The target is a PE domain-containing protein from Mycobacteriaceae, and the starting design is an 84-residue helical minibinder that lies along the target's helices. Nothing here has been tested at the bench: the structures and all effects on binding are a model's predictions.

Target sequence: MTDNNRLSIRPDEVTEVTRQLDELANRMQRVVQTETSNLAAIASGRDEVSQRVAHTLNEVLGSFTKASDQGSNEMHEVSATLRSHAGRIAEADLAD

Starting design: NSLRRLILRFLLQQAKKAGKKLKRVAEEQGFSPEEMEALKKLLEEQMKKAKKRPEEGGIMYHPFKAIRYFFLYDDDDDAFFFLL

A model of the two together, with the target as the first chain:
Amino acid sequence: MTDNNRLSIRPDEVTEVTRQLDELANRMQRVVQTETSNLAAIASGRDEVSQRVAHTLNEVLGSFTKASDQGSNEMHEVSATLRSHAGRIAEADLAD
Amino acid sequence: NSLRRLILRFLLQQAKKAGKKLKRVAEEQGFSPEEMEALKKLLEEQMKKAKKRPEEGGIMYHPFKAIRYFFLYDDDDDAFFFLL
């Protein structure tokens, strides 16, 4: 978390940082979900070995994608929290 | 920039977990040496597919490289630094 007291960061600056954070999180989520689905392993043959191997790899790739998507969602939540804090700070300044 | 480095580090950490999980699942399912070799070959194929898309695949290439590495080798700390 950013230390606002130490840096004296203005609410407008936090808003721009959170916008950039959201954009990067969206890019990561798109790449992970879309490209992982496009790269799903296809068995090299129809025999039991080829099918079993592809199935196991795809299960692990699915777990990787799910964990990565959850991480992107957490980044969006952090961004939203920072924007909320900046809004409360801006309201306090106006009330003075 | 530091935000992109953070995202890449997160993806590489998830890829390390995925590589270890892949090895554990294969062992639990009793994969034969033939099945293990086929799995290695298929994983390398996935890594090459990610590399063929430089702008988009660049982000995915490193995670697949890490997944393959940690699946092949059971050495946590040194390999992670090598991939960063």
């Amino acid at each position: 978390m950013t230390d606002n007291n130490r840096l004296s960061i203005r609410p407008d600056e936090v808003t721009e940082v959170t916008r950039q954070l959201d954009e990067l999180a969206n890019r990561m989520q798109r790449v992970v979900q879309t490209e992982t689905s496009n790269l799903a392993a296809i068995a090299s043959g129809r025999d039991e070995v080829s099918q079993r191997v592809a199935h196991t790899l795809n299960e692990v790739l699915g777990s990787f994608t799910k964990a990565s998507d959850q991480g992107s969602n957490e980044m969006h939540e952090v961004s939203a929290t920072l924007r909320s804090h900046a809004g409360r700070i801006a309201e306090a300044d106006l009330a003075d | 920039n530091s935000l992109r480095r953070l995202i890449l580090r997160f993806l590489l950490q998830q890829a390390k977990k995925a590589g270890k999980k892949l090895k554990r699942v294969a062992e639990e399912q009793g994969f034969s040496p033939e099945e293990m070799e086929a799995l290695k070959k298929l994983l390398e194929e996935q890594m090459k597919k990610a590399k063929k898309r430089p702008e988009e695949g660049g982000i995915m290439y490193h995670p697949f490289k890490a997944i393959r590495y940690f699946f092949l080798y059971d050495d946590d700390d040194d390999a992670f630094f090598f991939l960063l």

The binder's first helix runs from target L24 and M28, past target F64, to target T56. A loop carrying binder F31 turns beside target R52, and the second helix comes back across target V53, L57 and A41. The third helix meets target V31, L39 and F64. Each step is compared with the parent sequence, the best design up to that point, and substitutions are always in the binder.

## Step 1: F31R and E35R

Binder F31 rests against target R52, V53 and T56, while binder E35 touches target V49 and forms a salt bridge with R52. With arginine at both positions, the design is predicted to bind far worse and is dropped. The model finds no reliable way to dock it. Placing positive charges beside target R52, at the cost of a ring and a salt bridge, is the likely trouble.

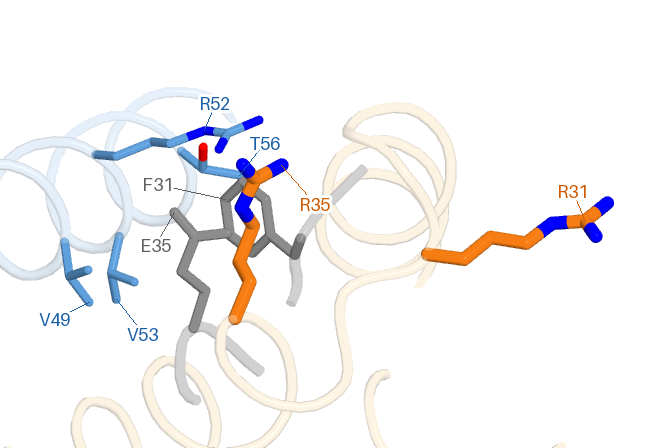
Binder F31R and E35R, overlaid on the parent's pose near target V49, R52, V53 and T56, with old side chains gray, new ones orange and target residues blue. Only one of the repeated predictions is pictured each time, with dashes for its possible hydrogen bonds; the text counts only contacts that most of the models share.

## Step 2: F10Y and E35L

Binder F10 lies against target M28, S68 and G71, and binder E35 is again the partner of target R52. Predicted binding is reduced, so the parent sequence stays. This variant's placement is too uncertain to read contacts from. Leucine cannot make the salt bridge, and the tyrosine hydroxyl may fit poorly in a close-packed spot, but either could be responsible.

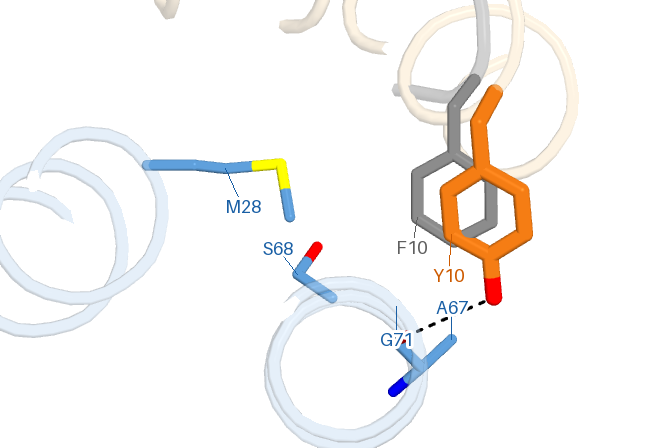
Binder F10Y with target M28, A67, S68 and G71.

## Step 3: R4Y and F31Y

Binder R4 sits near the like charge of target R27, and binder F31 covers target R52, V53 and T56. The double tyrosine variant is far more likely to bind, by the model, and becomes the parent sequence. Y4 leans on target L24. Y31 keeps the ring's contacts and adds hydrogen bonds to target T56 and the backbone of R52. Relief of repulsion and better anchoring of the loop probably both help, though their shares are unknown.

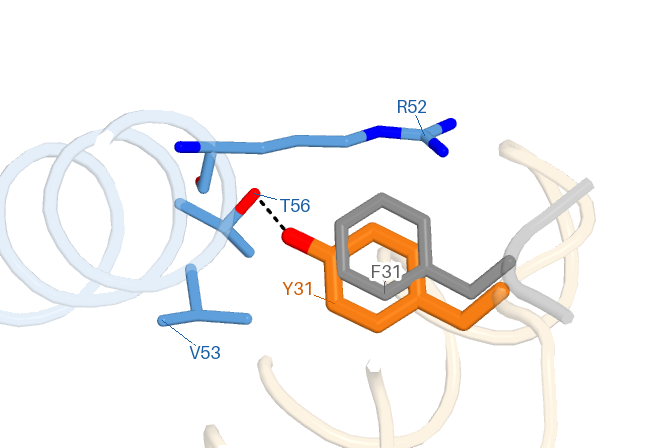
Binder F31Y with target R52, V53 and T56.

## Step 4: F10V and L42Y

Binder F10 now reaches target M75 as well as M28, S68 and G71, and binder L42 nestles among target V53, A54 and L57. The variant scores far below the parent sequence and is discarded. No dependable complex emerges. Valine may leave a hollow where the ring was, while tyrosine may overfill the leucine's niche.

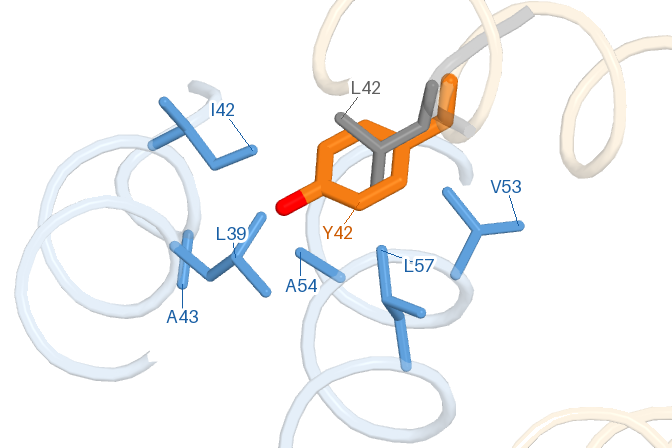
Binder L42Y, overlaid on the parent's pose near target L39, I42, A43, V53, A54 and L57.

## Step 5: A38K and Y61W

Binder A38 touches target V53, and binder Y61 only grazes target V31. These substitutions are predicted to diminish binding and are not kept. K38 forms a salt bridge with target D47, hydrogen-bonds to S50 and touches V49, while W61 finds no lasting partner. Binder E35 loses its packing against target R52, so the lysine's gains may come at a neighbour's expense.

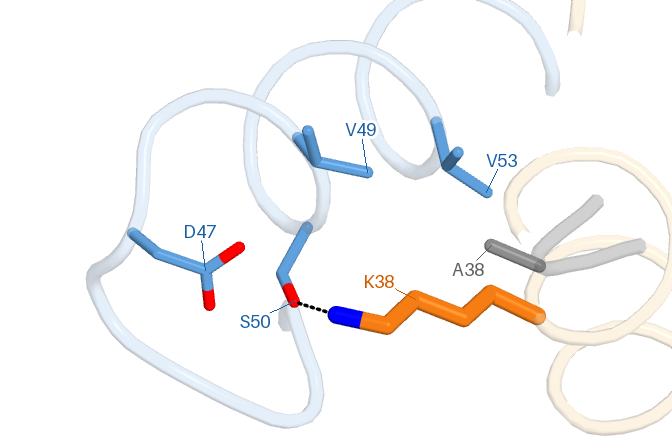
Binder A38K with target D47, V49, S50 and V53.

## Step 6: L3E and Q29R

Binder L3 contacts target Q20 and L24, and binder Q29 makes a backbone hydrogen bond to target R52. Predicted binding is improved, and both substitutions pass into the parent sequence. E3 forms a salt bridge with target R27, despite the nearby like charge of target E23. R29 keeps the backbone bond, hydrogen-bonds to target T56 and pairs with target E59. Matching charges at both ends of the first helix seems to outweigh some lost packing on target M28 and M75.

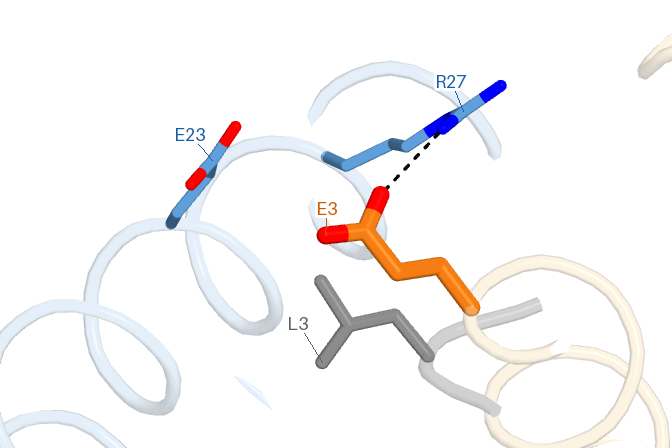
Binder L3E with target E23 and R27, the old binder overlaid on the new pose.

## Step 7: L39I and G57P

Binder L39 sits on target V53, and binder G57 is a loop residue with no steady partner. The variant is less likely to bind, by the model, and is set aside. I39 still meets target V53 and P57 stays off the target, but contacts slip elsewhere, including binder A18 with target F64 and binder L42 with target A41. Either isoleucine's branching near the backbone or a stiffened loop could shift the fit.

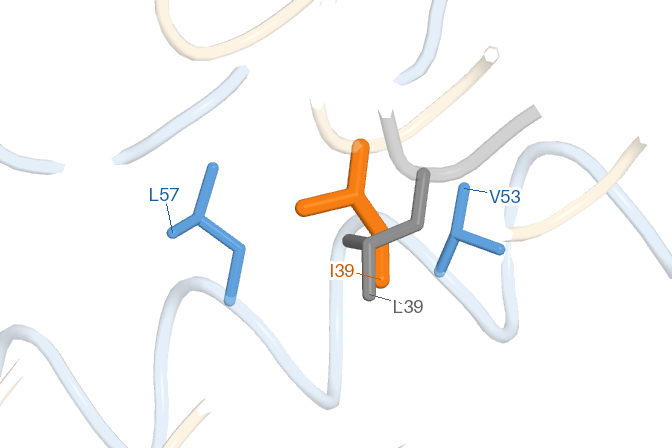
Binder L39I with target V53 and L57.

## Step 8: E3Y and A38W

Binder E3 holds the salt bridge to target R27, and binder A38 makes its small contact with target V53. This design is predicted to bind far worse, leaving the parent sequence in place. Y3 lies against target R27 with no charge to offer, and W38 spreads over target S44, V49, S50 and V53. Binder A18 leaves target F64 and binder E35 stops packing against target R52, suggesting that the added bulk unsettles the binder.

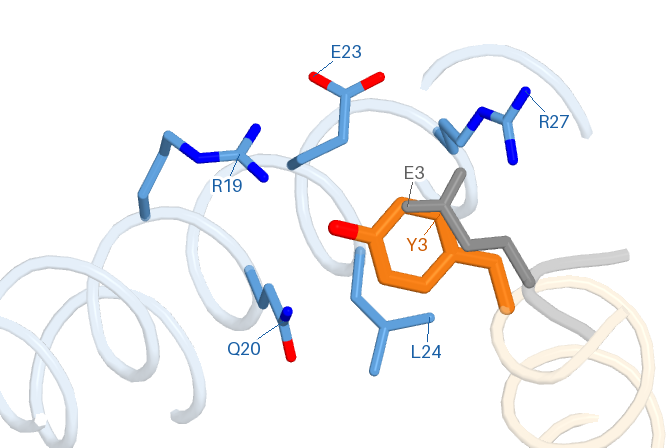
Binder E3Y with target R19, Q20, E23, L24 and R27.

## Step 9: A18L

Binder A18, midway along the first helix, faces target F64. Leucine here scores below the parent sequence and is not retained. It reaches target V60, L61 and F64, and binder L11 and Q14 gain contacts too, so the contacts alone do not explain the loss. Perhaps the helices sit too close to take a leucine comfortably.

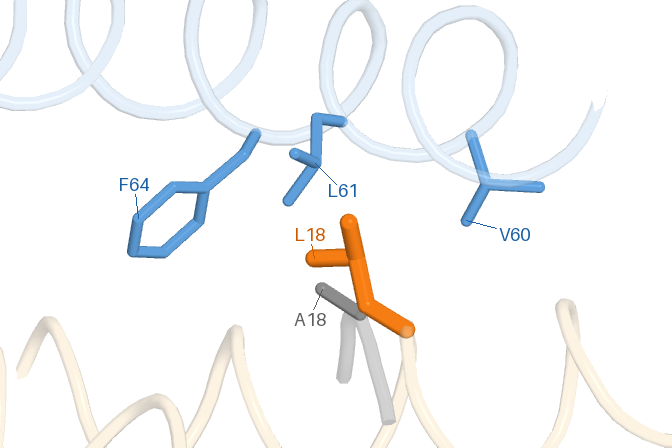
Binder A18L with target V60, L61 and F64.

## Step 10: F10I and Q46K

Binder F10 spans target M28, S68 and G71, and binder Q46 touches target A41. Together the substitutions are predicted to diminish binding, and neither is kept. I10 contacts target M28 and M75 but gives up S68 and G71. K46 hydrogen-bonds to the backbone of target N38 and A40 and brushes target L39. Losing the flat ring may cost more than those bonds return.

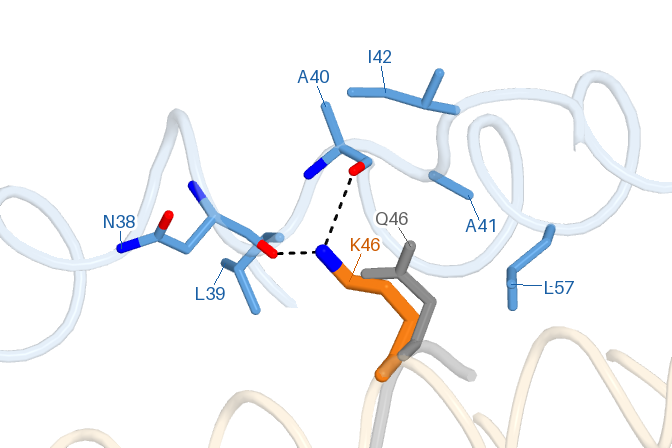
Binder Q46K with target N38, L39, A40, A41, I42 and L57.

## Step 11: Y31T

Binder Y31 both packs and hydrogen-bonds in the patch formed by target R52, V53 and T56. With threonine, predicted binding is reduced, and the tyrosine stays. T31 makes no persistent contact, and binder R29 and E35 each lose an interaction with target R52. A hydroxyl is apparently of little use without the ring that carries it to the surface.

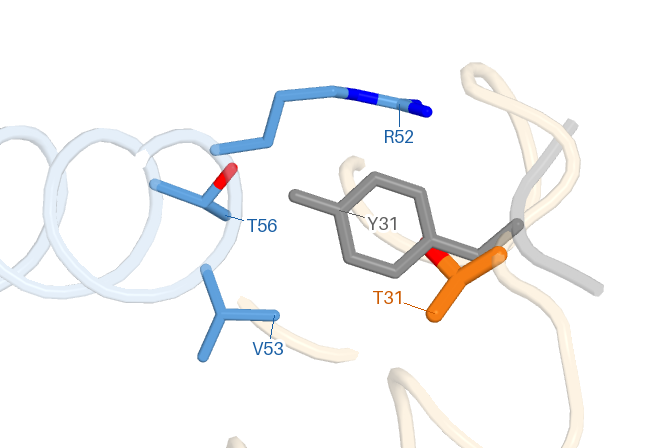
Binder Y31T with target R52, V53 and T56.

## Step 12: A18W

Tryptophan now replaces the binder alanine facing target F64. The variant is far less likely to bind, by the model, and is dropped. W18 touches target V60, S63 and F64, yet the penalty exceeds leucine's. That trend suggests a narrow gap in which larger side chains are increasingly hard to accommodate.

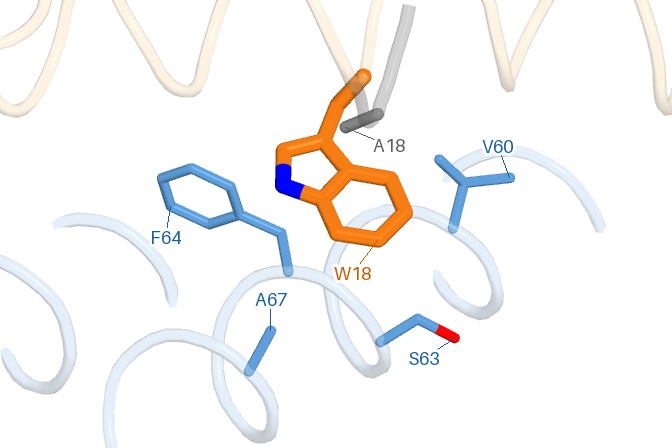
Binder A18W with target V60, S63, F64 and A67.

## Step 13: L39M

Binder L39, on the second helix, contacts only target V53. Methionine is predicted to boost binding and joins the parent sequence. M39 keeps target V53 and extends to T56 and L57. Its long, flexible, unbranched side chain probably fills space that neither leucine nor isoleucine reaches.

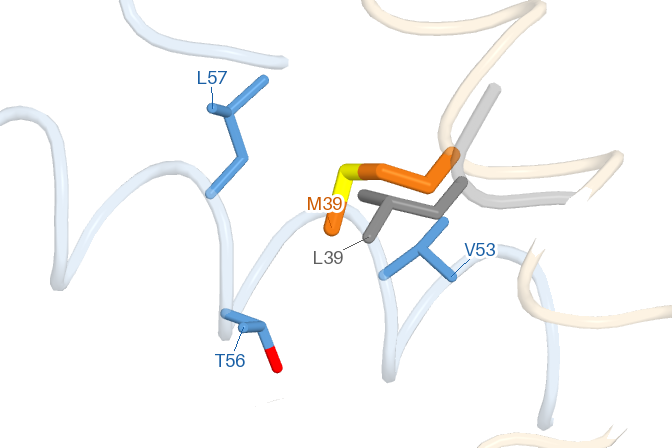
Binder L39M with target V53, T56 and L57.

## Step 14: A18G

This substitution removes the methyl group with which binder A18 touches target F64. The design is predicted to bind worse, so alanine remains. G18 has only a faint contact with target V60. Glycine offers no side chain and tends to weaken helices, which, with the leucine and tryptophan results, suggests that alanine is about the size this gap allows.

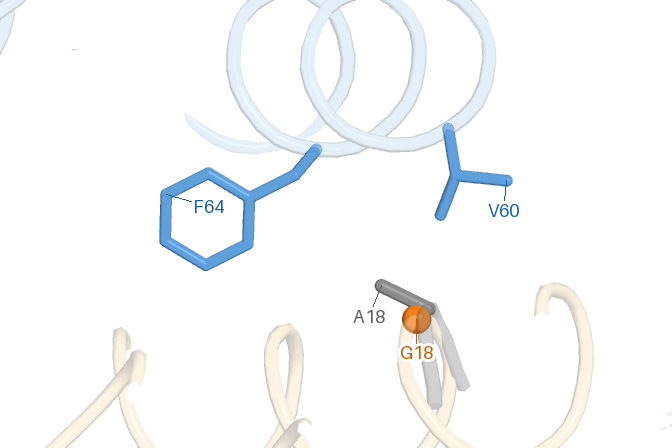
Binder A18G with target V60 and F64.

## Step 15: Y31F and L42Q

Binder Y31 hydrogen-bonds to target R52 and T56, and binder L42 sits among target A41, V53, A54 and L57. Predicted binding is sharply reduced, and the variant is discarded. F31 still meets target R52 and T56, without the hydrogen bonds. Q42 bonds to the backbone of target I42, but retains only V53 of the leucine's partners. Losing the hydroxyl and putting an amide into a greasy niche are both plausible costs.

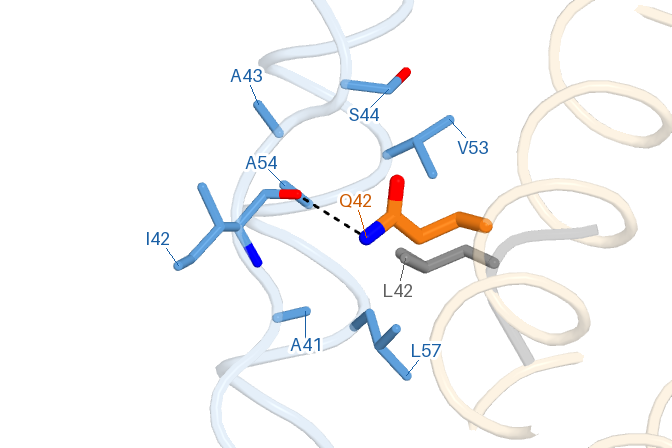
Binder L42Q with target A41, I42, A43, S44, V53, A54 and L57.

## Step 16: Y4D and L11A

By now binder Y4 only skims target R27, and binder L11 is in light contact with target M28, V31, V32, F64 and S68. The variant scores far below the parent sequence and is not carried forward. D4 gains a salt bridge to target R27, but binder E56 loses its own, and binder L6 leaves target L24. A11 just brushes target V31 and F64. The aspartate may merely displace an existing partner, while the leucine may have filled useful space despite its loose contacts.

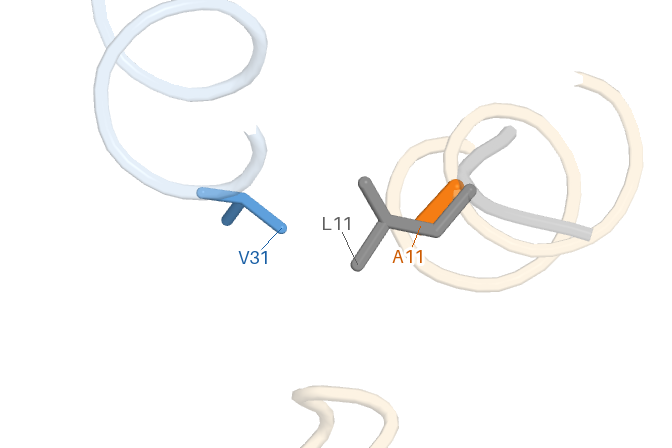
Binder L11A with target V31, the old binder overlaid on the new pose.

## Step 17: Y31P

Proline takes the place of the binder tyrosine lying across target R52, V53 and T56. The design is predicted to bind far worse and is dropped. The model cannot settle on a placement for it. Like threonine, proline lacks the ring's reach, and its constrained backbone may also distort the loop.

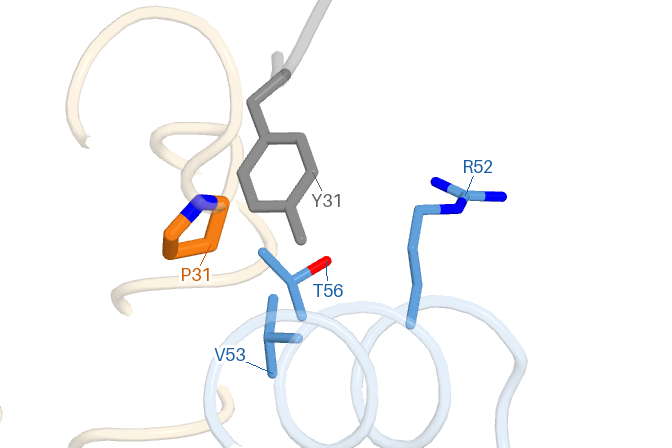
Binder Y31P, overlaid on the parent's pose near target R52, V53 and T56.

## Step 18: A38M and M39A

This pair swaps neighbours: binder A38, touching target V53, and binder M39, covering target V53, T56 and L57. The swap is predicted to diminish binding greatly, and the parent sequence stands. M38 contacts target V49, S50 and V53, whereas A39 hardly reaches V53. The space by target T56 and L57 is presumably left empty, and, as with lysine and tryptophan at binder position 38, binder E35 no longer packs against target R52.

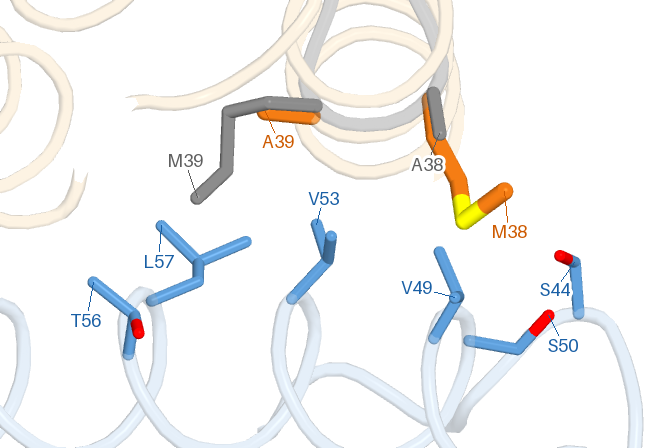
Binder A38M and M39A with target S44, V49, S50, V53, T56 and L57.

## Step 19: L42M

Binder L42 occupies the niche lined by target A41, V53, A54 and L57. Methionine here is less likely to bind, by the model, so leucine is kept. M42 touches the same residues, and the contacts offer no explanation. Leucine may simply match the shape better, with less flexibility to give up on binding.

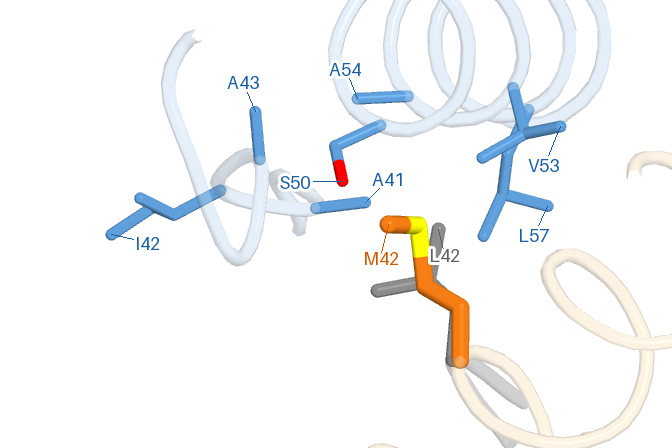
Binder L42M with target A41, I42, A43, S50, V53, A54 and L57.

## The resulting design

The best design overall is the one from step 13, carrying L3E, R4Y, Q29R, F31Y and L39M. It is predicted to bind far better than the starting design, and its interface is modelled with confidence.

Final design: NSEYRLILRFLLQQAKKAGKKLKRVAEERGYSPEEMEAMKKLLEEQMKKAKKRPEEGGIMYHPFKAIRYFFLYDDDDDAFFFLL

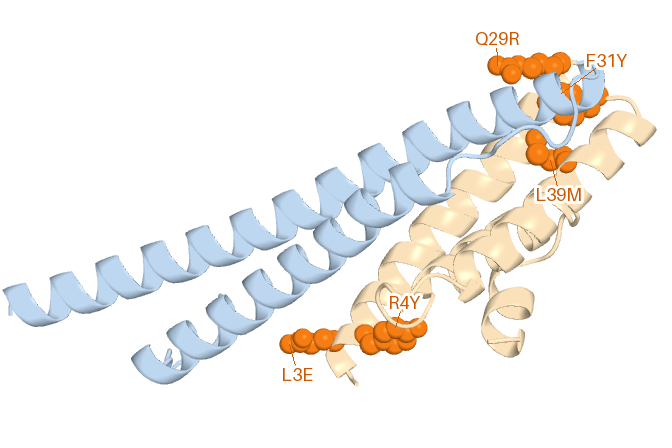
The whole final complex, with the target pale blue, the binder pale orange and the side chains that differ from the start as orange spheres.

## What this target wants

The predictions favor close, well-shaped packing around target V53, T56 and L57. That means tyrosine at binder position 31, combining a ring with hydrogen bonds to target R52 and T56, methionine at 39 for reach, and leucine at 42. Opposite target F64, binder position 18 does best as alanine. Phenylalanine at binder 10, against target M28, S68 and G71, leucine at 11 and alanine at 38 also look worth keeping, though each was changed only alongside another position.

Around this core, the model favors complementary charges: binder E3 and E56 beside target R27, binder R29 beside target E59, and binder E35 beside target R52. It argues against replacing binder 31 and 35 with positive residues, adding bulk at 18 or 38, removing the ring at 31, or making 42 polar or aromatic. Extra contacts or a new salt bridge are no guarantee of better predicted binding, especially when they displace interactions already in place.